We start with a 91-residue minibinder modelled against an ArsR family DNA-binding transcriptional regulator.

The target's sequence is MATDRLTLEDRRYIAARLADGTPYAEIARHLDRPTSTISREVNRNGGPRRYRPELAQRATAARARRRPGVAAPPGPAATDGRDPRAVRGVRDELTAMIAHTGLPPMAARVLTELFTTDAGRLTAAELTGRLRVSPASISKAVADLERQGLLRRERAPRDRRDHYVIDDDVWIRAWVASVRMNLLLAEGTRRAAEVLGPGTPAGGRLQGTSQFLERVMHDMTRTAERWLHEHGAVTAIVAGDEGPTAVLS

The starting binder's sequence is MSPAEEIVELIRGGRPISAAFLLEEAIRKGKITLEDFFDLLDEEVNVSVVLERDDGGLKIEITGSSDVNERDFENVVAVFKFFAELMKSNQ

This is the structural model for those sequences.
């Protein structure tokens, strides 16, 4: 048995066959659906001459959201055509994990939405609509993430809207910042050990802490460098007639 | 060996994160200037680095000569990517 719900791909098939003049019964047989399912779908969405699959997909999601006592799942556009319940589940899990690293809850929600969107970019209006919060909440969360370098703002020359973008290297850049923080602590504990006397109980403890942090951060950095060598997560390099070029912003 | 020479050796050794940390420290402590480091990259690694300021902020343009070692070029790009991150993280 086919599933009860038409997918966007099913709706695109319906649209293409309607343009060819294909009977509903033939369309239904191909999709392994009752003919009445096809006729109801088309008739609810403007008839055979006005049927547009992306609009029909959104209209179906909007009708589901109006049902009393049932919260609507995110629409397929918000999940890049994946199962909305599965995507919501993983977004909730990732948001909780990311918030546990110390990010404010709304910043964690915004970051998760960007991570789990195939394009890796969204506008403020899209974030507001997806997360169902005020534009002010989105603006504040985005500003926090920009300040921390976890997303960047991008505007194409012919698009008046800013896009908020997460790059493939965002996590390793954040990790580098974390290593810096631990190395600062190693330096601070080394200095404290010198003041208290490294031969004293407190000084010895601080010296050991410093040595541990330096050793661990060094070894982790070497491991990360080997990973980068193997996987090449670099900015776009343009091969020119006179040699390679890269531009960093 | 000077800090700039040590950074170049880390680049050639495939250690761009370590090189970025040493570069940040050396600049912060006043042991080298970016100008001196850019000169050494040009001489030793065949890579030219130009900083440009515009309405969108600071841009770093990194250009290798036609015969630059490809791995060295990639490592220099990574160094400046991570160096920029380190400069932001302690503001």
């Amino acid at each position: 048995m086919a599933t009860d719900r038409l997918t966007l791909e099913d709706r695109r098939y319906i649209a293409a066959r309607l343009a060819d003049g294909t009977p509903y019964a033939e369309i239904a047989r191909h999709l392994d659906r009752p003919t009445s399912t096809i006729s109801r779908e088309v008739n609810r969405n403007g008839g055979p001459r006005r049927y547009r699959p992306e609009l029909a997909q959104r209209a179906t999601a909007a009708r589901a959201r109006r049902r009393p006592g049932v919260a609507a799942p995110p629409g397929p556009a918000a999940t890049d055509g994946r199962d909305p319940r599965a995507v919501r589940g993983v977004r909730d899990e990732l948001t909780a994990m990311i918030a546990h690293t110390g990010l404010p809850p709304m910043a964690a929600r915004v970051l998760t939405e960007l991570f789990t969107t195939d394009a890796g970019r969204l506008t403020a209006a899209e974030l507001t609509g997806r997360l169902r919060v005020s534009p002010a909440s989105i603006s504040k969360a985005v500003a926090d993430l920009e300040r921390q370098g976890l997303l960047r703002r991008e505007r194409a020359p012919r698009d008046r809207r800013d896009h908020y973008v997460i790059d493939d290297d965002v996590w390793i850049r954040a990790w580098v910042a974390s290593v810096r923080m631990n190395l600062l602590l190693a330096e601070g504990t080394r200095r404290a050990a010198e003041v208290l006397g490294p031969g004293t109980p407190a000084g010895g403890r601080l010296q050991g802490t410093s040595q541990f942090l330096e050793r661990v951060m060094h070894d982790m950095t070497r491991t990360a460098e080997r990973w980068l060598h193997e996987h090449g997560a670099v900015t776009a390099i343009v091969a020119g007639d006179e040699g390679p070029t890269a531009v960093l912003s | 060996m000077s800090p700039a020479e040590e950074i170049v050796e880390l680049i050639r050794g495939g250690r761009p994160i370590s090189a970025a940390f040493l570069l940040e420290e050396a600049i912060r402590k006043g042991k080298i200037t970016l100008e001196d480091f850019f000169d050494l990259l040009d001489e030793e690694v065949n890579v030219s680095v130009v900083l440009e300021r515009d309405d969108g902020g600071l841009k770093i343009e990194i250009t290798g000569s036609s015969d630059v070692n490809e791995r060295d070029f990639e490592n220099v790009v990574a160094v400046f990517k991570f160096f920029a991150e380190l400069m932001k993280s302690n503001q």

All the structures and binding effects here are computed, not measured, and may be mistaken. Binder residues run up to 91, and every higher number belongs to the target.

The binder's second strand pairs with the target's backbone from P244 to L248. Its second helix sets I17 and F21 against the helices bearing V176 and E225, while its fourth runs from P244 toward R173. Each variant is compared with the parent, the best design so far.

With P16K and I17L installed, the binder is predicted to be inferior. At the start of the second helix, proline rests against E225, whereas lysine only grazes it. Leucine keeps most of isoleucine's neighbours but trades V176 for W175. Either substitution could spoil the fit.

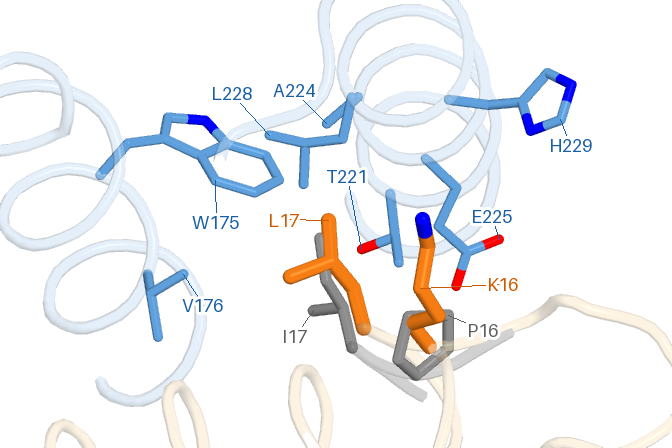
I17L and P16K near W175, V176 and E225, with old side chains gray, new ones orange and target residues blue. Dashes in these pictures mark polar contacts in a single prediction; the description keeps to bonds found in a majority of the models.

The combination P16D, I17A and I62L sharply weakens predicted affinity. No reliable pose emerges, so we can only infer why. Alanine gives up most of the side chain lying between V176 and L228, and aspartate brings negative charge toward E225. The strand substitution beside L248 may also contribute.

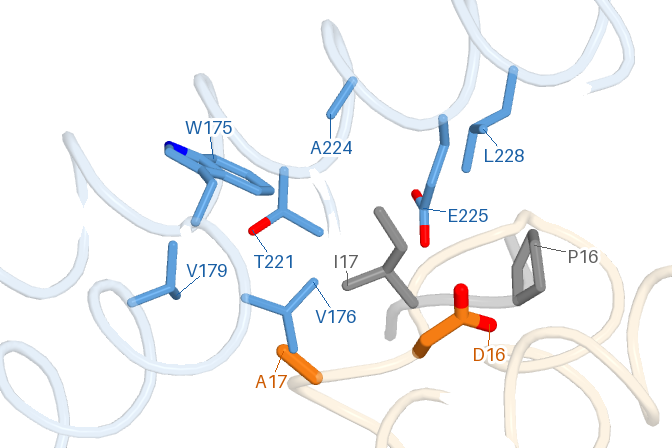
I17A and P16D laid onto the parent's pose, near V176, E225 and L228.

What E24D, G64Q and K88Y do to modelled binding is reduce it. Aspartate preserves the salt bridge to R180, and tyrosine removes a positive charge near R173. But G64's backbone hydrogen bond to P244 gives way to a glutamine bond to the backbone of E242, so disturbed strand pairing is a plausible cause.

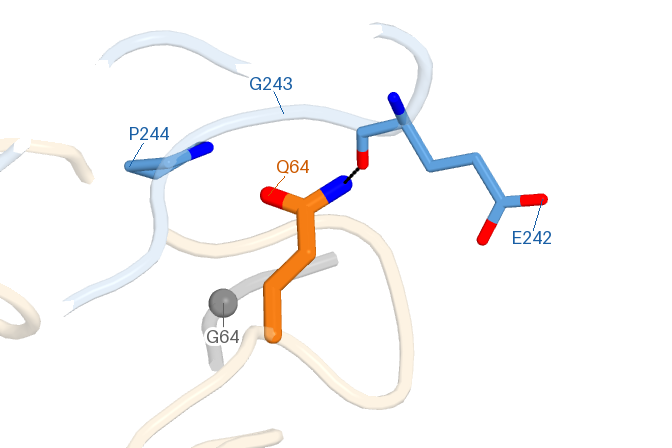
G64Q beside E242, G243 and P244.

Assuming the binder acquires E70M, A84Q and E85Y, we expect a more stable complex. All lie on the fourth helix. Y85 exchanges a salt bridge with R173 for a hydrogen bond to D169 and packing along I172, R173 and V176. M70 reaches P244, where glutamate had no lasting contact, and Q84 brushes L248 and S249. The extra buried surface probably helps, though we cannot divide the credit. This becomes the parent.

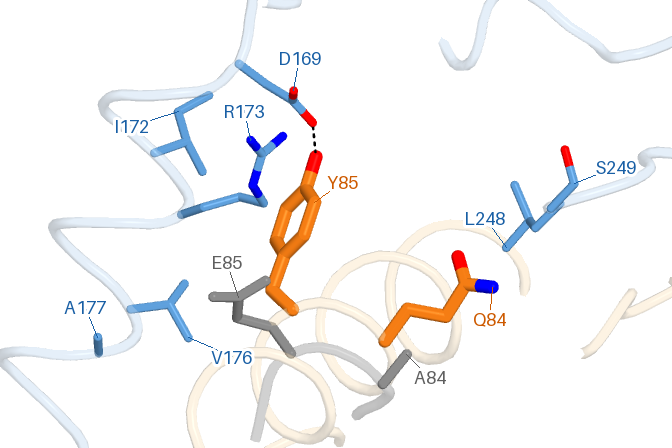
E85Y and A84Q with D169, I172, R173, V176 and L248.

The P16N, Y85W variant is computed to bind much like the parent, which we keep. Asparagine loosens the contact with E225. Tryptophan covers the same residues as tyrosine without bonding to D169, suggesting that the ring matters more than the hydroxyl.

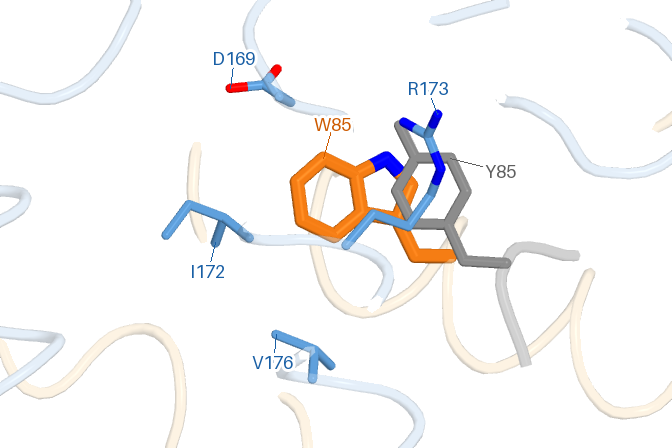
Y85W against D169, I172, R173 and V176.

With R15K, F80I and F82W in place, the prediction is an equivalent binder. Lysine loses the loop's salt bridge to E225, while I80 settles against L248. W82 keeps V176 and swaps I172 for R173 and L228. Gains and losses may cancel, and the parent stays.

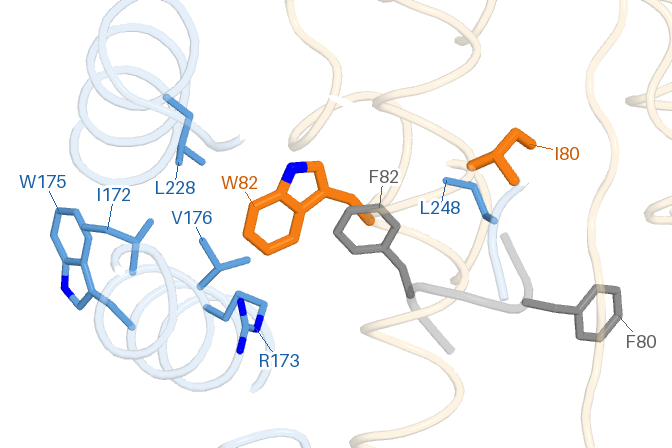
F82W and F80I near R173, V176, L228 and L248.

Introducing L58Y, I60F and R71V leaves predicted affinity about where it is. Strand position 58 remains peripheral, and position 60 bonds to L248 through its backbone, which phenylalanine does equally well. Valine gives up only a glancing contact with H229. None is retained.

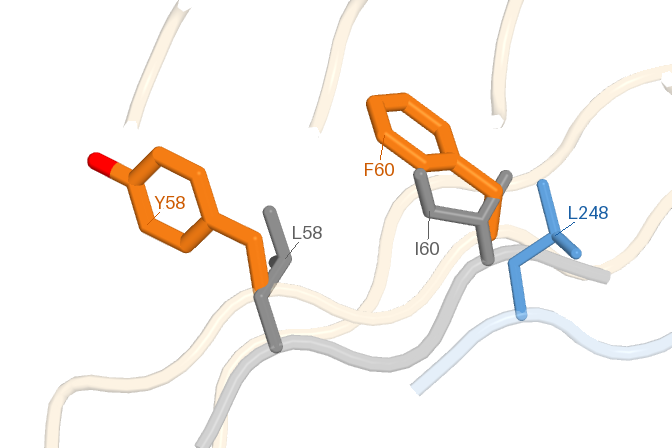
I60F and L58Y beside L248.

What K81Y and Q84H do to computed binding is essentially nothing. On the fourth helix, Y81 keeps lysine's contact with L248, reaches V234 and hydrogen-bonds to R173, while H84 meets S249. Y85 loses D169, however, perhaps offsetting those additions. The parent stands.

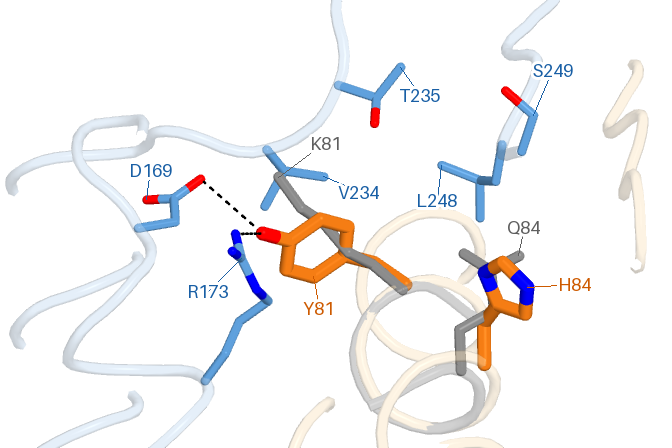
K81Y and Q84H with the old binder laid onto the new pose, near R173, V234, L248 and S249.

Give the binder F21T, E61A and E74Q, and the modelled complex is less stable. F21 lies across V179, R180 and L183, but small, polar threonine hardly reaches L183. A61 remains marginal and Q74 gains I237, so lost hydrophobic cover at 21 is the likeliest explanation.

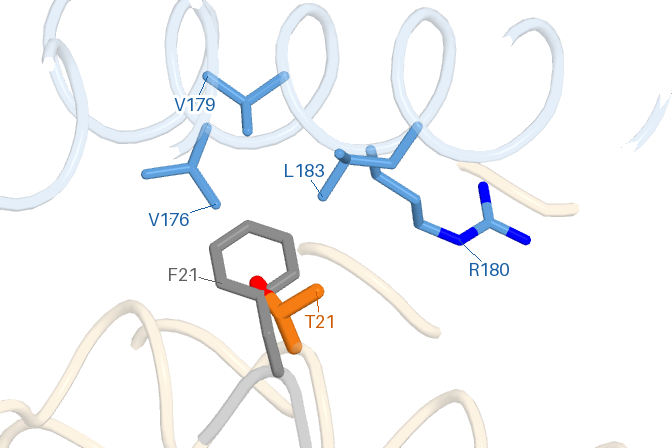
F21T facing V176, V179, R180 and L183.

The S18T, E61W, I62F variant is no different from the parent in predicted binding. Threonine preserves serine's hydrogen bonds to E225. On the strand, W61 gains V247 and F62 adds packing against A246, but E24 loses its salt bridge to R180. The larger rings bring no net benefit and are set aside.

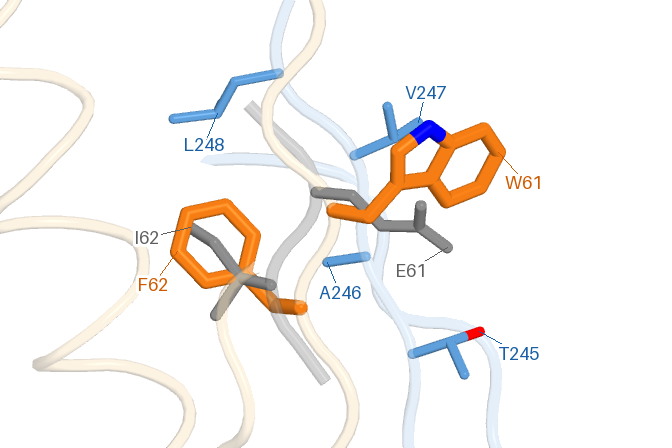
I62F and E61W along T245 to L248.

With R15Y, M70D and F80W installed, we expect a poorer binder. Y15 still lies against R222 and E225 but forms no salt bridge, D70 loses P244, and W80 scarcely meets L248. Since the R15K variant tolerated losing that bridge, suspicion falls more on replacing methionine's nonpolar contact with a charge.

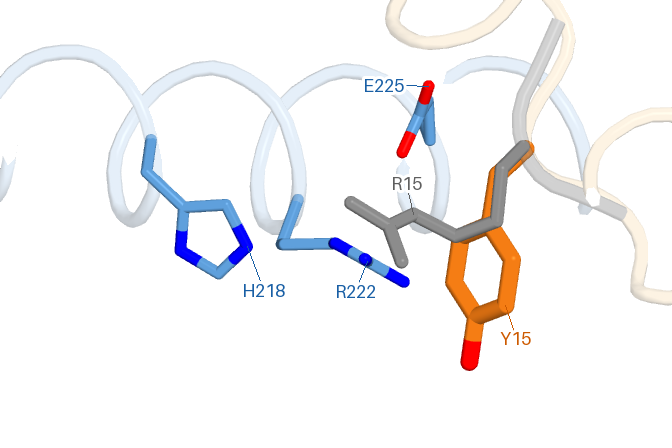
R15Y near H218, R222 and E225.

Together, I17R, K29V and R71I greatly weaken predicted affinity, leaving no dependable pose. Arginine would force a long, charged side chain into isoleucine's seat among W175, T221 and A224. Valine also forfeits K29's salt bridge to E187. Position 71 has little contact to lose.

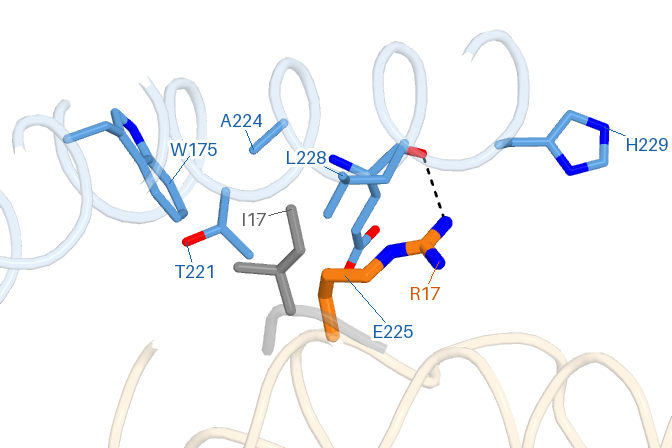
I17R among W175, T221, A224 and E225.

The effect of P16L, F21Y and I60E on modelled binding is to reduce it. L16 bonds to E225 through its backbone, and E60 keeps the pairing with L248. Y21 retains phenylalanine's contacts and adds a bond to V176's backbone, while Y85 loses D169, I172 and V176. The contacts single out no cause, although glutamate may suit the strand poorly.

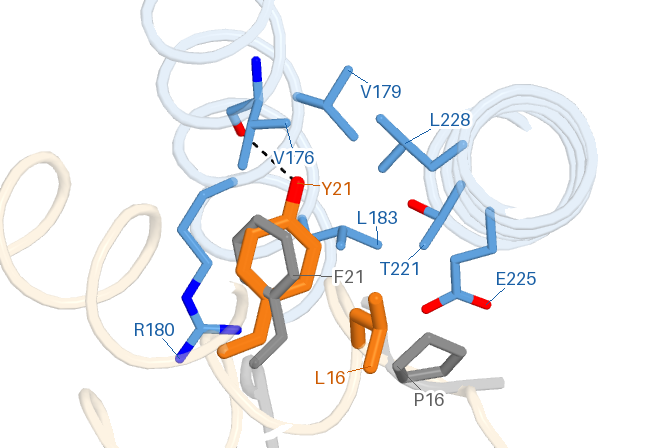
F21Y and P16L near V176, R180, L183 and E225.

If the binder takes on I17D, E24K and L58E, the complex is expected to be far less stable, and no pose can be trusted. Aspartate would bury a negative charge beside E225, and K24 would turn attraction to R180 into repulsion. Position 58 is peripheral and seems a lesser concern.

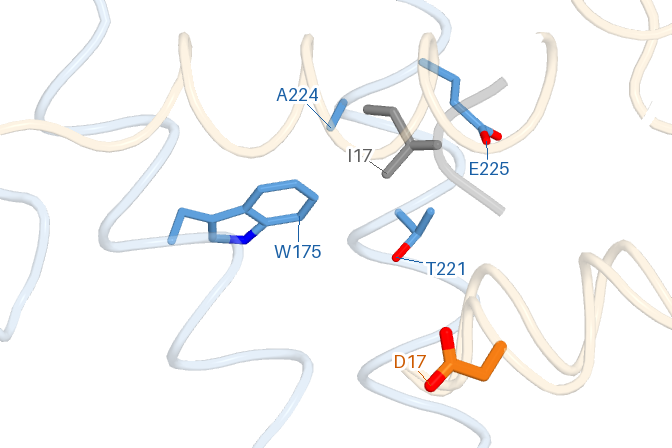
I17D laid onto the parent's pose, among W175, T221, A224 and E225.

The F21L, A78Y variant is predicted to bind more strongly than the parent. On the fourth helix, alanine only skims L228, whereas tyrosine lies against L228, G232 and V234 and hydrogen-bonds to A233's backbone. Leucine gives up V179 and L183 but covers V176 and R180, staying nonpolar. Filling the space at 78 looks like the main gain, though neither substitution is tested alone. Both pass into the new parent.

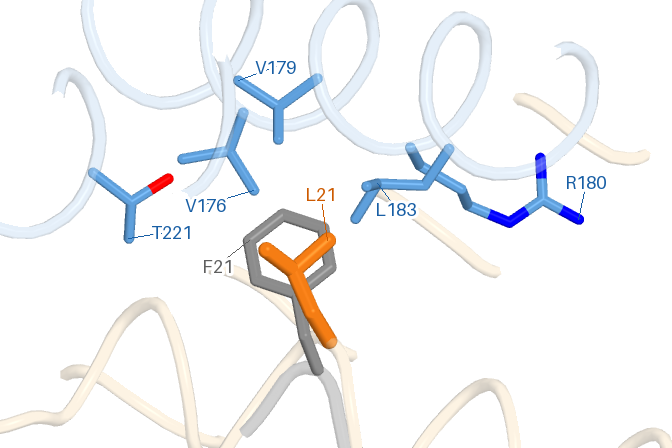
F21L near V176, V179, R180 and L183.

With F73N and F80L installed, the binder comes out inferior in the prediction. F73 covers A236, P244 and T245, while asparagine merely brushes V238. The pose shifts, and G64, V68 and M70 all lose P244. Position 80 stays marginal, so the ring at 73 probably braces this end of the interface.

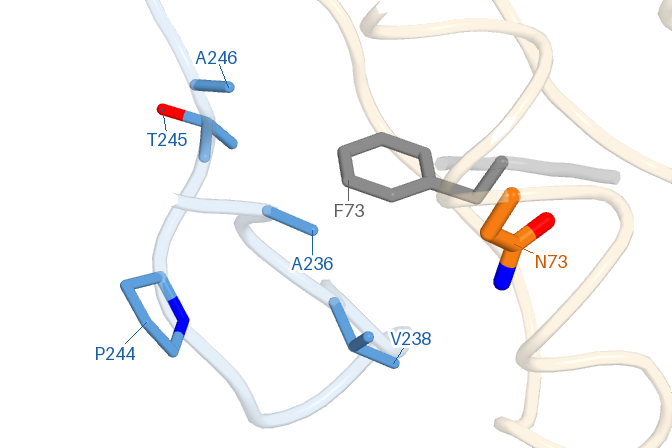
F73N near A236, V238, P244 and T245.

Adding S66P and E74K leaves computed affinity roughly unchanged. The loop proline leans on E242, and lysine keeps V234 while adding I237 and a bond to G232's backbone. Losses elsewhere, including R71's bond to H229, may balance this, and the parent is kept.

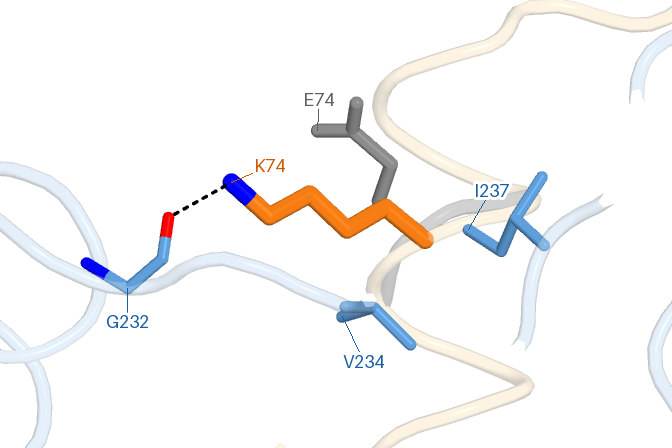
E74K beside G232, V234 and I237.

The best design therefore carries F21L, E70M, A78Y, A84Q and E85Y. It has a confidently modelled interface and is predicted to bind far better than the start.

Its sequence is MSPAEEIVELIRGGRPISAALLLEEAIRKGKITLEDFFDLLDEEVNVSVVLERDDGGLKIEITGSSDVNMRDFENVVYVFKFFQYLMKSNQ

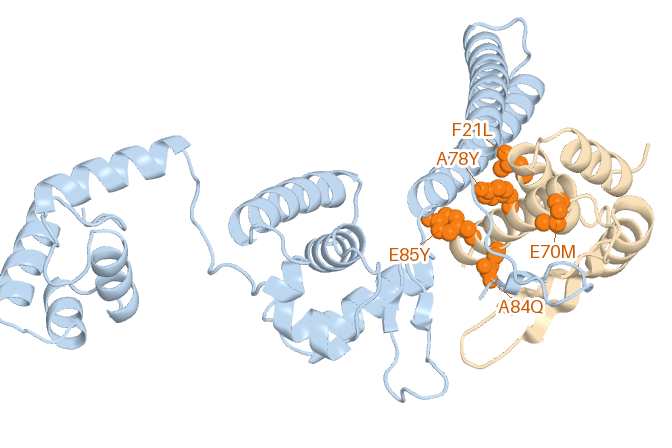
The final complex, with the target pale blue, the binder pale orange and side chains that differ from the start as orange spheres.

So what does this target want? Mostly from grouped substitutions, the predictions favor isoleucine at 17, between V176 and L228, and a nonpolar residue such as leucine at 21. They favor backbone pairing from 60, 62 and 64 to the target's L248, A246 and P244, with glycine kept at 64. Along the fourth helix, they favor large side chains: methionine at 70 and phenylalanine at 73 over P244, tyrosine at 78 against L228 and V234, and aromatic rings at 82 and 85 near R173. Around these sit polar partners, with a hydroxyl at 18 for E225, an acid at 24 for R180 and lysine at 29 for E187.

The predictions argue against charging or shrinking position 17, placing small polar residues at 21 or 73, and putting an acid at 70. Extra bulk at 58, 60, 61 and 62 brings no predicted gain.